# Nanobody substitutions against a Vibrio thioredoxin domain-containing protein

The target is a thioredoxin domain-containing protein from Vibrio.

Target sequence (possibly a single domain): MQSPFIVEITEQNFREALEGSMNTPVLIHFWANAQPESAQILPELQSLAQQYNGAFTLALLNCEDQPALASQCGVQALPTIALF

Starting nanobody, numbered sequentially rather than by an antibody scheme: QVQLVESGGGLVQAGGSLRLACIASGRTSRVVAYAWFRQAPGKEREFVAAILVRVGITYYGESVKGRFTISRDNAKNTVYLQMNRLKPEDTAVYFCAAPRGIYFNPFDPEDYDFWGQGTQVTVSS

This is the structural model for those sequences.
């Protein structure tokens, strides 16, 4: 199910997602299937983003799909979050 | 340069309640989260709860989910832990903590840089 409050982070949209934090807080959740604990919390975070109805943006960064971006952010262990 | 001071610990019978407080002072404007951890004798620190400052999103350890509630009073720069339906297994020193940076694992005590001195909670059977 797609949500206007949840965005999948890629190299192409990362800068824009962070610039959006000037208006609305952005919670980035770094995860990977290889670390099951980081993936297991996804449904709870997605549900919270819907409940909060735009009070924050949930930005999901799959480290298996975006390893260069995760490395650029200095993420070494999962789960990791950042709040902008 | 963040100082955390806990209070509200004490002795309580099983089934009872306590409310812990953590007063944050110093350079708190960049702090993104506060958390509670606990440590029982001979055990490692265990994650209890965390709250993200600006959005109020909360995380809970499985052993306390449904019984404990973390909250924050922005005006007083104070974080609370409401502990209900206390069990002897909840006996521990409870610590307030905060990360230095904005990237962290909310469940991992190694990602928290600022720590209070702790407050003892003892739950008798």

Every structure and outcome described here is computed, and none has been measured.

## I102R

The first variant substitutes arginine for I102 in the binder's CDR3, and the predicted effect is positive. Isoleucine rests against target F84. Arginine keeps that contact, reaches target A82 and L83, and forms a hydrogen bond to the L83 backbone. Its long side chain and polar tip probably suit the exposed backbone of this strand. The variant becomes the parent sequence.

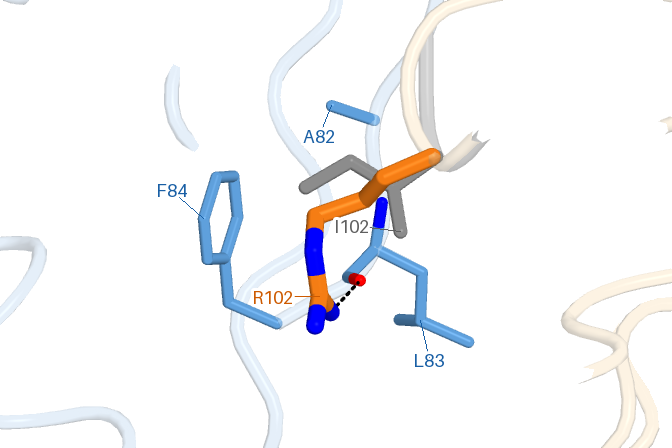
I102R is shown with target A82, L83 and F84, with the old side chain in gray, the new one in orange and target residues in blue. Throughout, dashed lines are the polar contacts of just the one model drawn; some don't hold up in repeat predictions, and the text doesn't count them.

## R102W and Y103T

Changing these CDR3 neighbors together has a strongly negative predicted effect. In the parent sequence, R102 bonds to the target's L83 backbone, while Y103 lies among target F30, C73, T80, A82 and F84. The variant cannot be placed reliably on the target. Threonine may be too small to replace the ring, or tryptophan too rigid to replace arginine. Neither is kept.

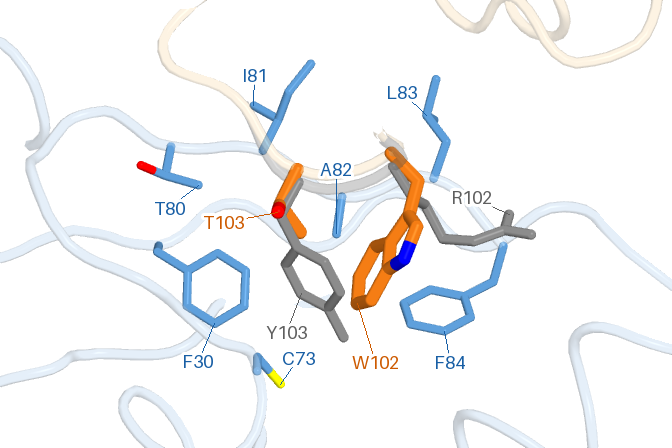
R102W and Y103T are shown with target F30, C73, T80, I81, A82, L83 and F84.

## R102I and Y103L

The predicted effect is negative when binder position 102 returns to isoleucine and Y103 becomes leucine. I102 touches target F84 and pairs with L83 backbone to backbone, but lacks arginine's side-chain hydrogen bond. L103 retains target F30 and T80 and adds G74, while losing C73, A82 and F84. Undoing I102R could explain the decline by itself, so leucine's share is uncertain. The parent sequence stands.

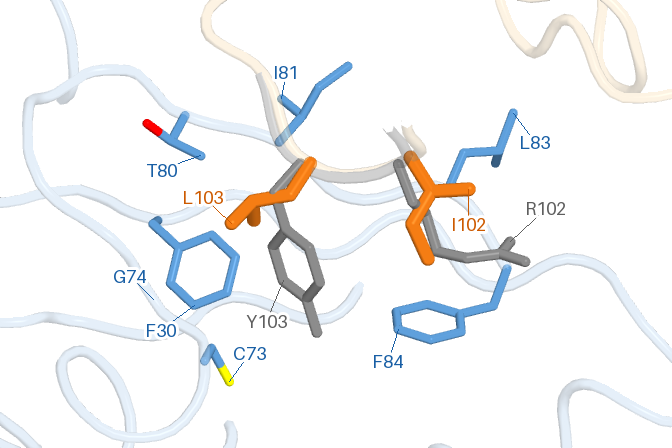
R102I and Y103L appear with target F30, C73, G74, T80, I81, L83 and F84.

## V55L and N105A

Pairing V55L in CDR2 with N105A in CDR3 gives a positive predicted effect. Valine touches target P25 and L83, whereas leucine meets target F56 and makes a backbone hydrogen bond to target Y52. Alanine gives up asparagine's bond to the target's P79 backbone and only grazes that region.

Other contacts shift too. Binder V32 and L52 now touch target L83, and R102 pairs with its backbone, although binder R54 loses a bond to target F84. Leucine's longer reach toward an aromatic neighbor may help, but neither substitution is tested alone. Both are carried forward.

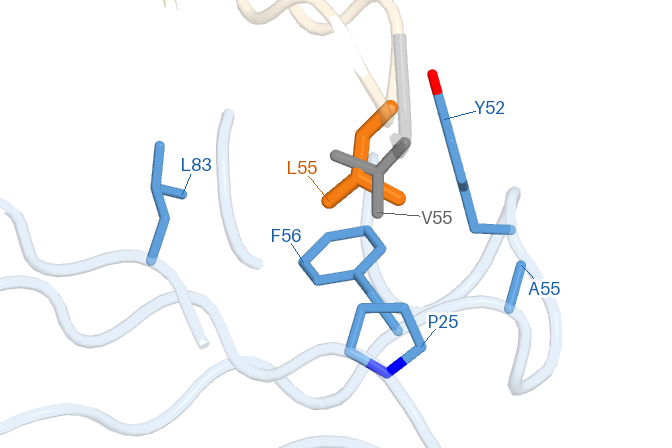
V55L is shown with target P25, Y52, A55, F56 and L83.

## V32K

For V32K, in CDR1, the predicted effect is neutral. Valine sits against target L83, which lysine only brushes. Elsewhere, binder L52 gains target L27, and binder Y103 loses its hydrogen bonds to the backbone of target C73 and V75. Tolerance of a charged residue suggests that position 32 is peripheral. The parent sequence keeps valine.

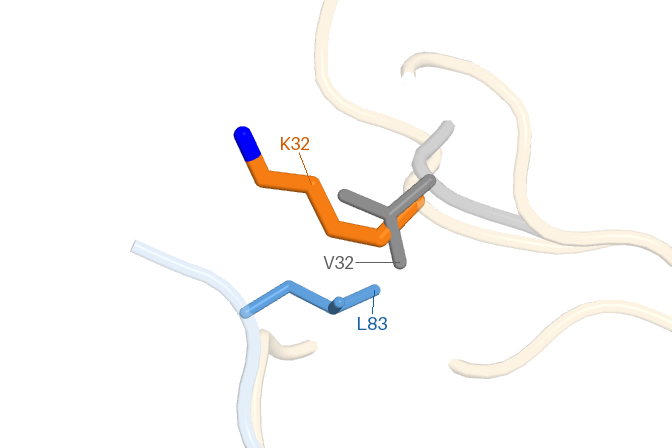
V32K is shown beside target L83.

## L52Y

A strongly negative predicted effect follows from L52Y in the binder's CDR2. Leucine nestles against target I81 and L83, and with tyrosine no dependable complex emerges. A bulky ring with a polar hydroxyl probably fits poorly against these aliphatic side chains. Leucine stays.

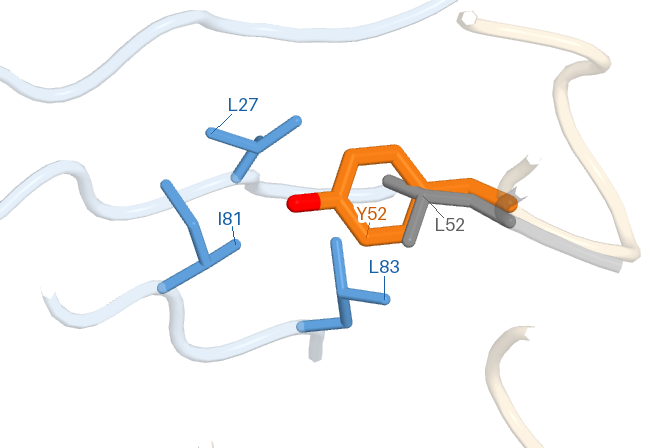
Binder L52Y appears with target L27, I81 and L83.

## R54H and L55R

These adjacent CDR2 substitutions have a strongly negative predicted effect. R54 touches target P25, while histidine finds no stable partner. R55 keeps leucine's bond to target Y52 and contact with F56, and adds a hydrogen bond to the target's A55 backbone. Binder R102, meanwhile, loses target F84. Placing a charge beside aromatic residues may cost more than the new bond returns, though histidine could be responsible instead. Both are dropped.

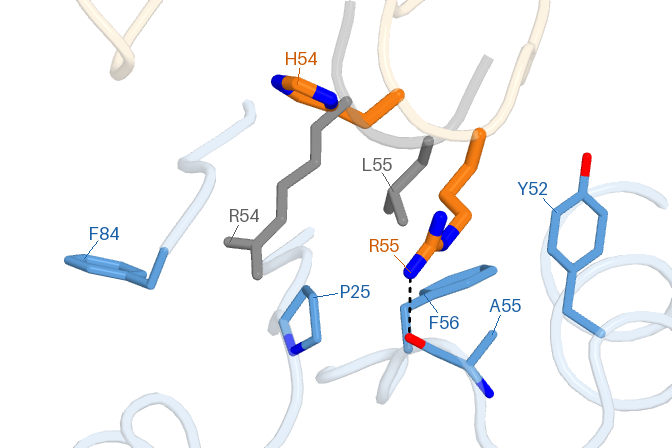
R54H and L55R are shown with target P25, Y52, A55, F56 and F84.

## I57W and Y103L

With I57W in CDR2 and Y103L in CDR3, the predicted effect is strongly negative. In the parent sequence, I57 lies against target L48 and F56, and Y103 touches target F30 and T80 while bonding to the C73 and V75 backbone. The variant's position on the target is uncertain. Leucine at 103 allowed a defined complex earlier, which casts some suspicion on tryptophan's bulk, but the surrounding sequence differs. Neither is retained.

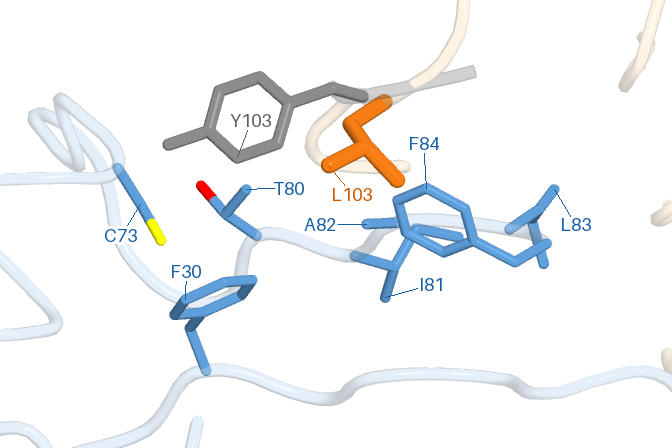
Y103L, overlaid on the earlier design's pose, is shown with target F30, C73, T80, I81, A82, L83 and F84.

## Y59G and Y103E

Replacing these CDR2 and CDR3 tyrosines produces a strongly negative predicted effect, and no reliable binding arrangement is found. Glycine removes the ring that covers target I41. Glutamate brings a negative charge to the site beside target F30, where backbone carbonyls would offer it little compensation. Either change could be enough, and both tyrosines remain.

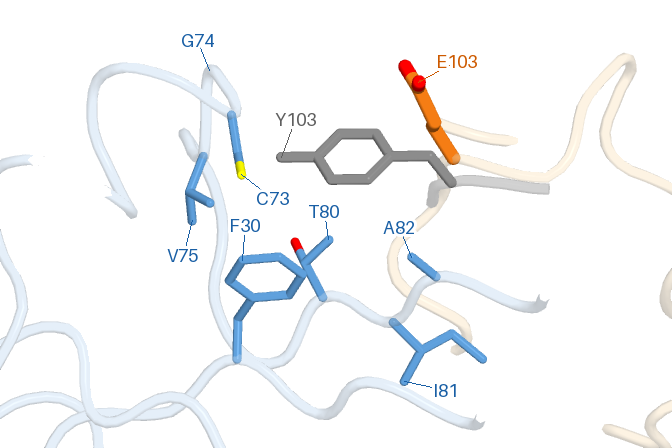
Y103E, overlaid on the earlier design's pose, is shown with target F30, C73, G74, V75, T80, I81 and A82.

## I57M

The predicted effect of I57M, in CDR2, is strongly negative. Methionine keeps isoleucine's contacts with target L48 and F56 and adds L27. Binder Y103 loses its hydrogen bonds, but that also happens with the neutral V32K, so the contacts do not explain the result. Isoleucine's compact, branched shape may hold this spot better than a flexible chain. It stays in the parent sequence.

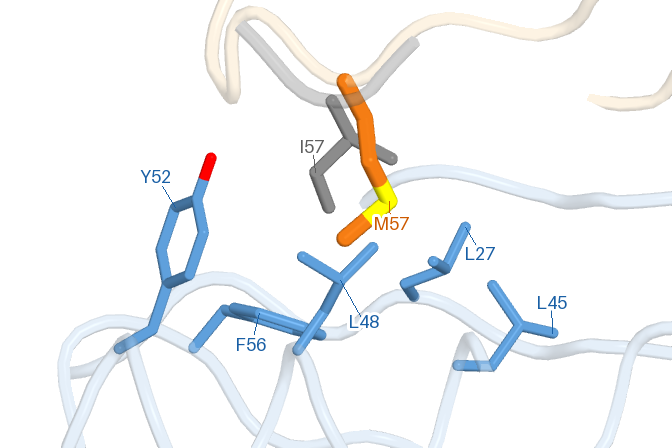
I57M is shown with target L27, L45, L48, Y52 and F56.

## Y103F and F107Y

Moving a hydroxyl from one CDR3 ring to another yields a positive predicted effect. F103 cannot make tyrosine's hydrogen bonds, but it keeps target F30 and T80 and settles against C73, G74 and V75. Y107 retains phenylalanine's contact with target P79 and also reaches E37.

A plausible reading is that the site around 103 values the ring more than the hydroxyl, while the polar neighborhood of target E37 accommodates tyrosine. The contributions cannot be separated, and both substitutions enter the parent sequence.

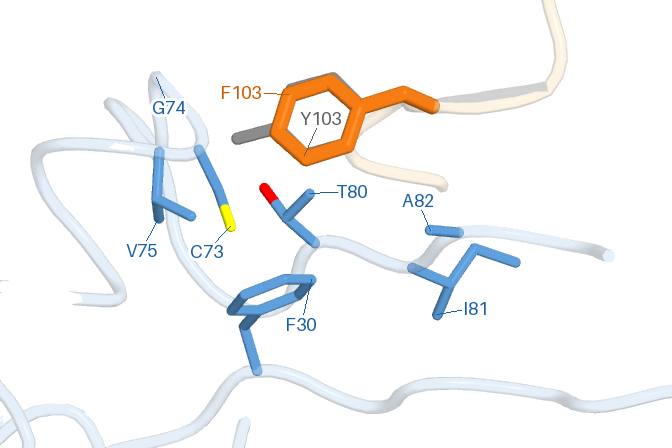
Y103F is shown with target F30, C73, G74, V75, T80, I81 and A82.

## Y59W and A105P

This CDR2 and CDR3 pair has a strongly negative predicted effect. Y59 normally contacts target I41, and A105 skims target A77, P79 and T80. The variant has no well-defined placement. Tryptophan may crowd the helix carrying I41, or proline may distort CDR3 beside the backbone bond between binder F104 and target I81. The parent sequence is unchanged.

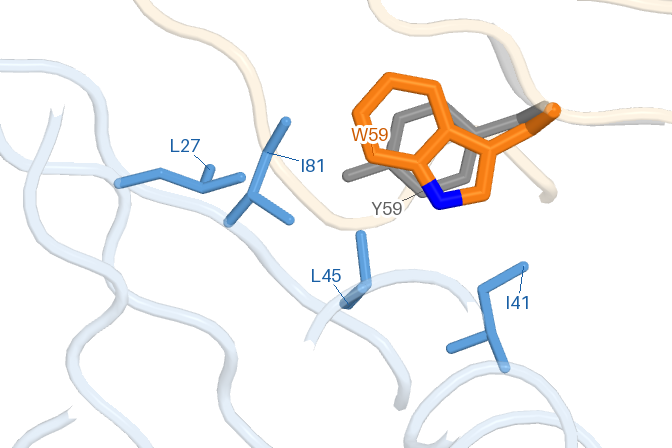
Y59W, overlaid on the earlier design's pose, is shown with target L27, I41, L45 and I81.

## F104M

For F104M in CDR3, the predicted effect is strongly negative. Like phenylalanine, methionine touches target I81 and pairs with its backbone. The losses fall on its neighbors: binder R102 no longer rests on target L83, and F103 loses target G74 and V75. The ring may therefore brace the loop as well as contact the target. F104 is kept.

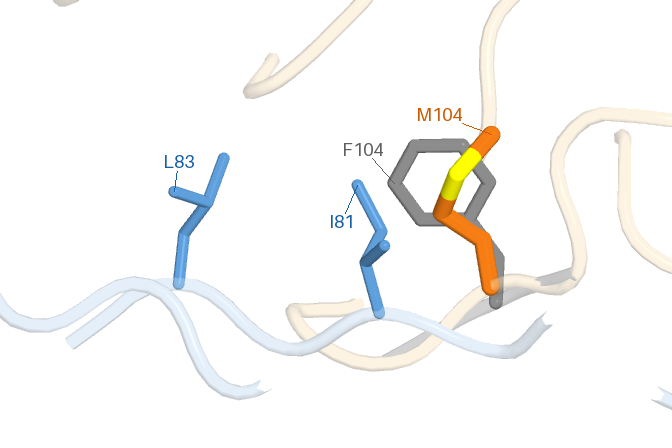
F104M appears with target I81 and L83.

## F104Q and P106Y

Together, these CDR3 substitutions give a strongly negative predicted effect. In the parent sequence, F104 and P106 both touch target I81, and P106 also meets T80. The variant cannot be positioned with confidence. Glutamine again removes the ring at 104 and adds polarity, while tyrosine replaces a small residue that restrains the backbone. Either could unsettle the loop, and neither is adopted.

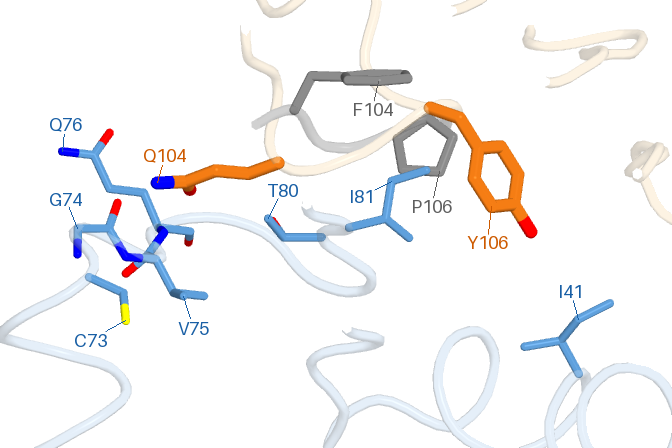
F104Q and P106Y, overlaid on the earlier design's pose, are shown with target I41, C73, G74, V75, Q76, T80 and I81.

## Y59M

Y59M, in CDR2, has a strongly negative predicted effect. Methionine still touches target I41, but the salt bridge between the binder's framework residue K65 and target E44 disappears. Binder L52 also loses target L27, and F103 trades target G74 for A82 and F84. Tyrosine's particular size and shape may set how the nanobody sits against this helix. Y59 stays.

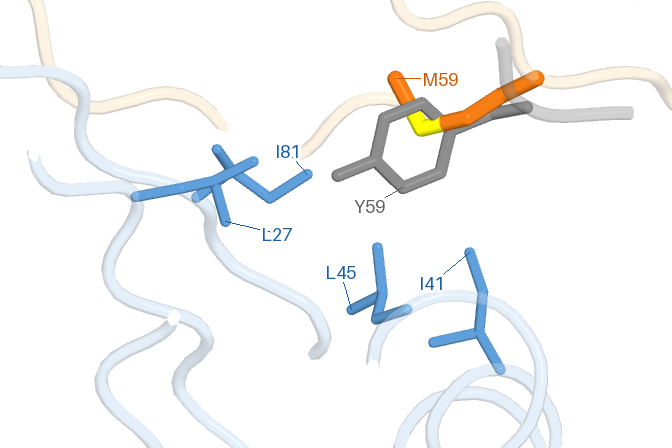
Y59M is shown with target L27, I41, L45 and I81.

## L52F and D108G

The predicted effect is strongly negative for L52F in CDR2 combined with D108G in CDR3. L52 fits against target L27, I81 and L83, whereas D108 only grazes target A77. No trustworthy complex results. The resemblance to L52Y suggests that a ring is too bulky here even without a hydroxyl, although glycine might also loosen CDR3. Both are discarded.

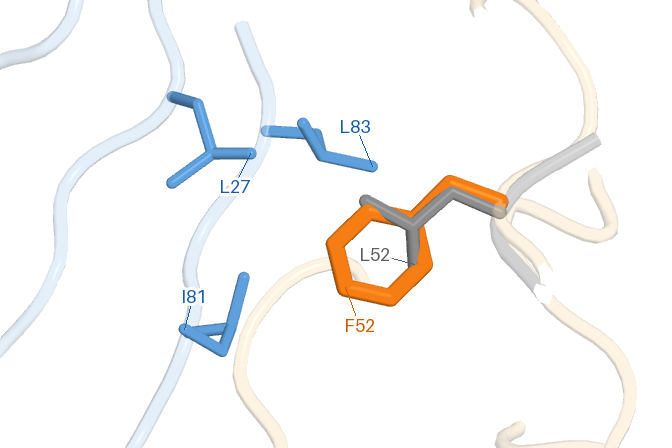
Binder L52F is shown with target L27, I81 and L83.

## The final design

The best design carries V55L, I102R, Y103F, N105A and F107Y. Their combined predicted effect is strongly positive relative to the starting nanobody, and the interface is modelled with confidence.

Final sequence: QVQLVESGGGLVQAGGSLRLACIASGRTSRVVAYAWFRQAPGKEREFVAAILVRLGITYYGESVKGRFTISRDNAKNTVYLQMNRLKPEDTAVYFCAAPRGRFFAPYDPEDYDFWGQGTQVTVSS

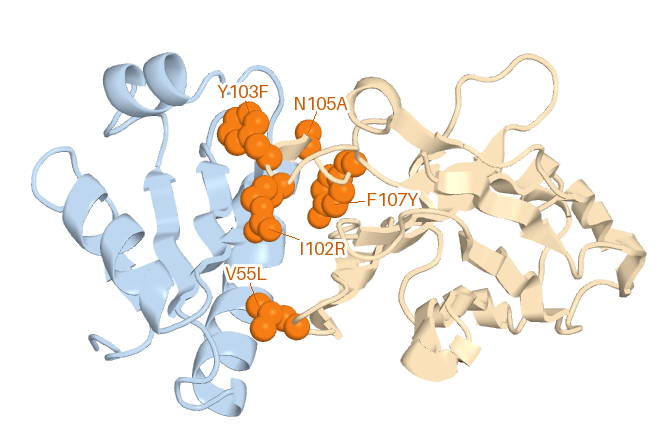
The whole final complex is shown with the target in pale blue, the binder in pale orange and side chains that differ from the start as orange spheres.

## What this target wants from a binder

The predictions favor a largely hydrophobic interface organized around the target strand from T80 to F84, with CDR3 bonding to the backbone of I81 and L83. On the binder, they favor arginine at 102, phenylalanine at 104 and an aromatic ring at 103 facing target F30 and the C73 to V75 stretch. Binder P106 and Y107 cover the area near target P79 and T80, though evidence for positions 103 and 105 to 107 comes only from paired substitutions.

In CDR2, the predictions favor branched aliphatic side chains: L52 against target L27, I81 and L83, I57 against target L48 and F56, and probably L55 beside target F56. They also favor tyrosine at 59 over target I41, with binder K65 reaching target E44. Binder position 32 appears more tolerant.

They argue against rings at binder position 52 and against methionine at 57, 59 or 104, even though it preserves the local contacts. Less certainly, they disfavor charge at 55 or 103 and tryptophan at 57, 59 or 102. Across these variants, side-chain shape appears to matter more than simply adding contacts or hydrogen bonds.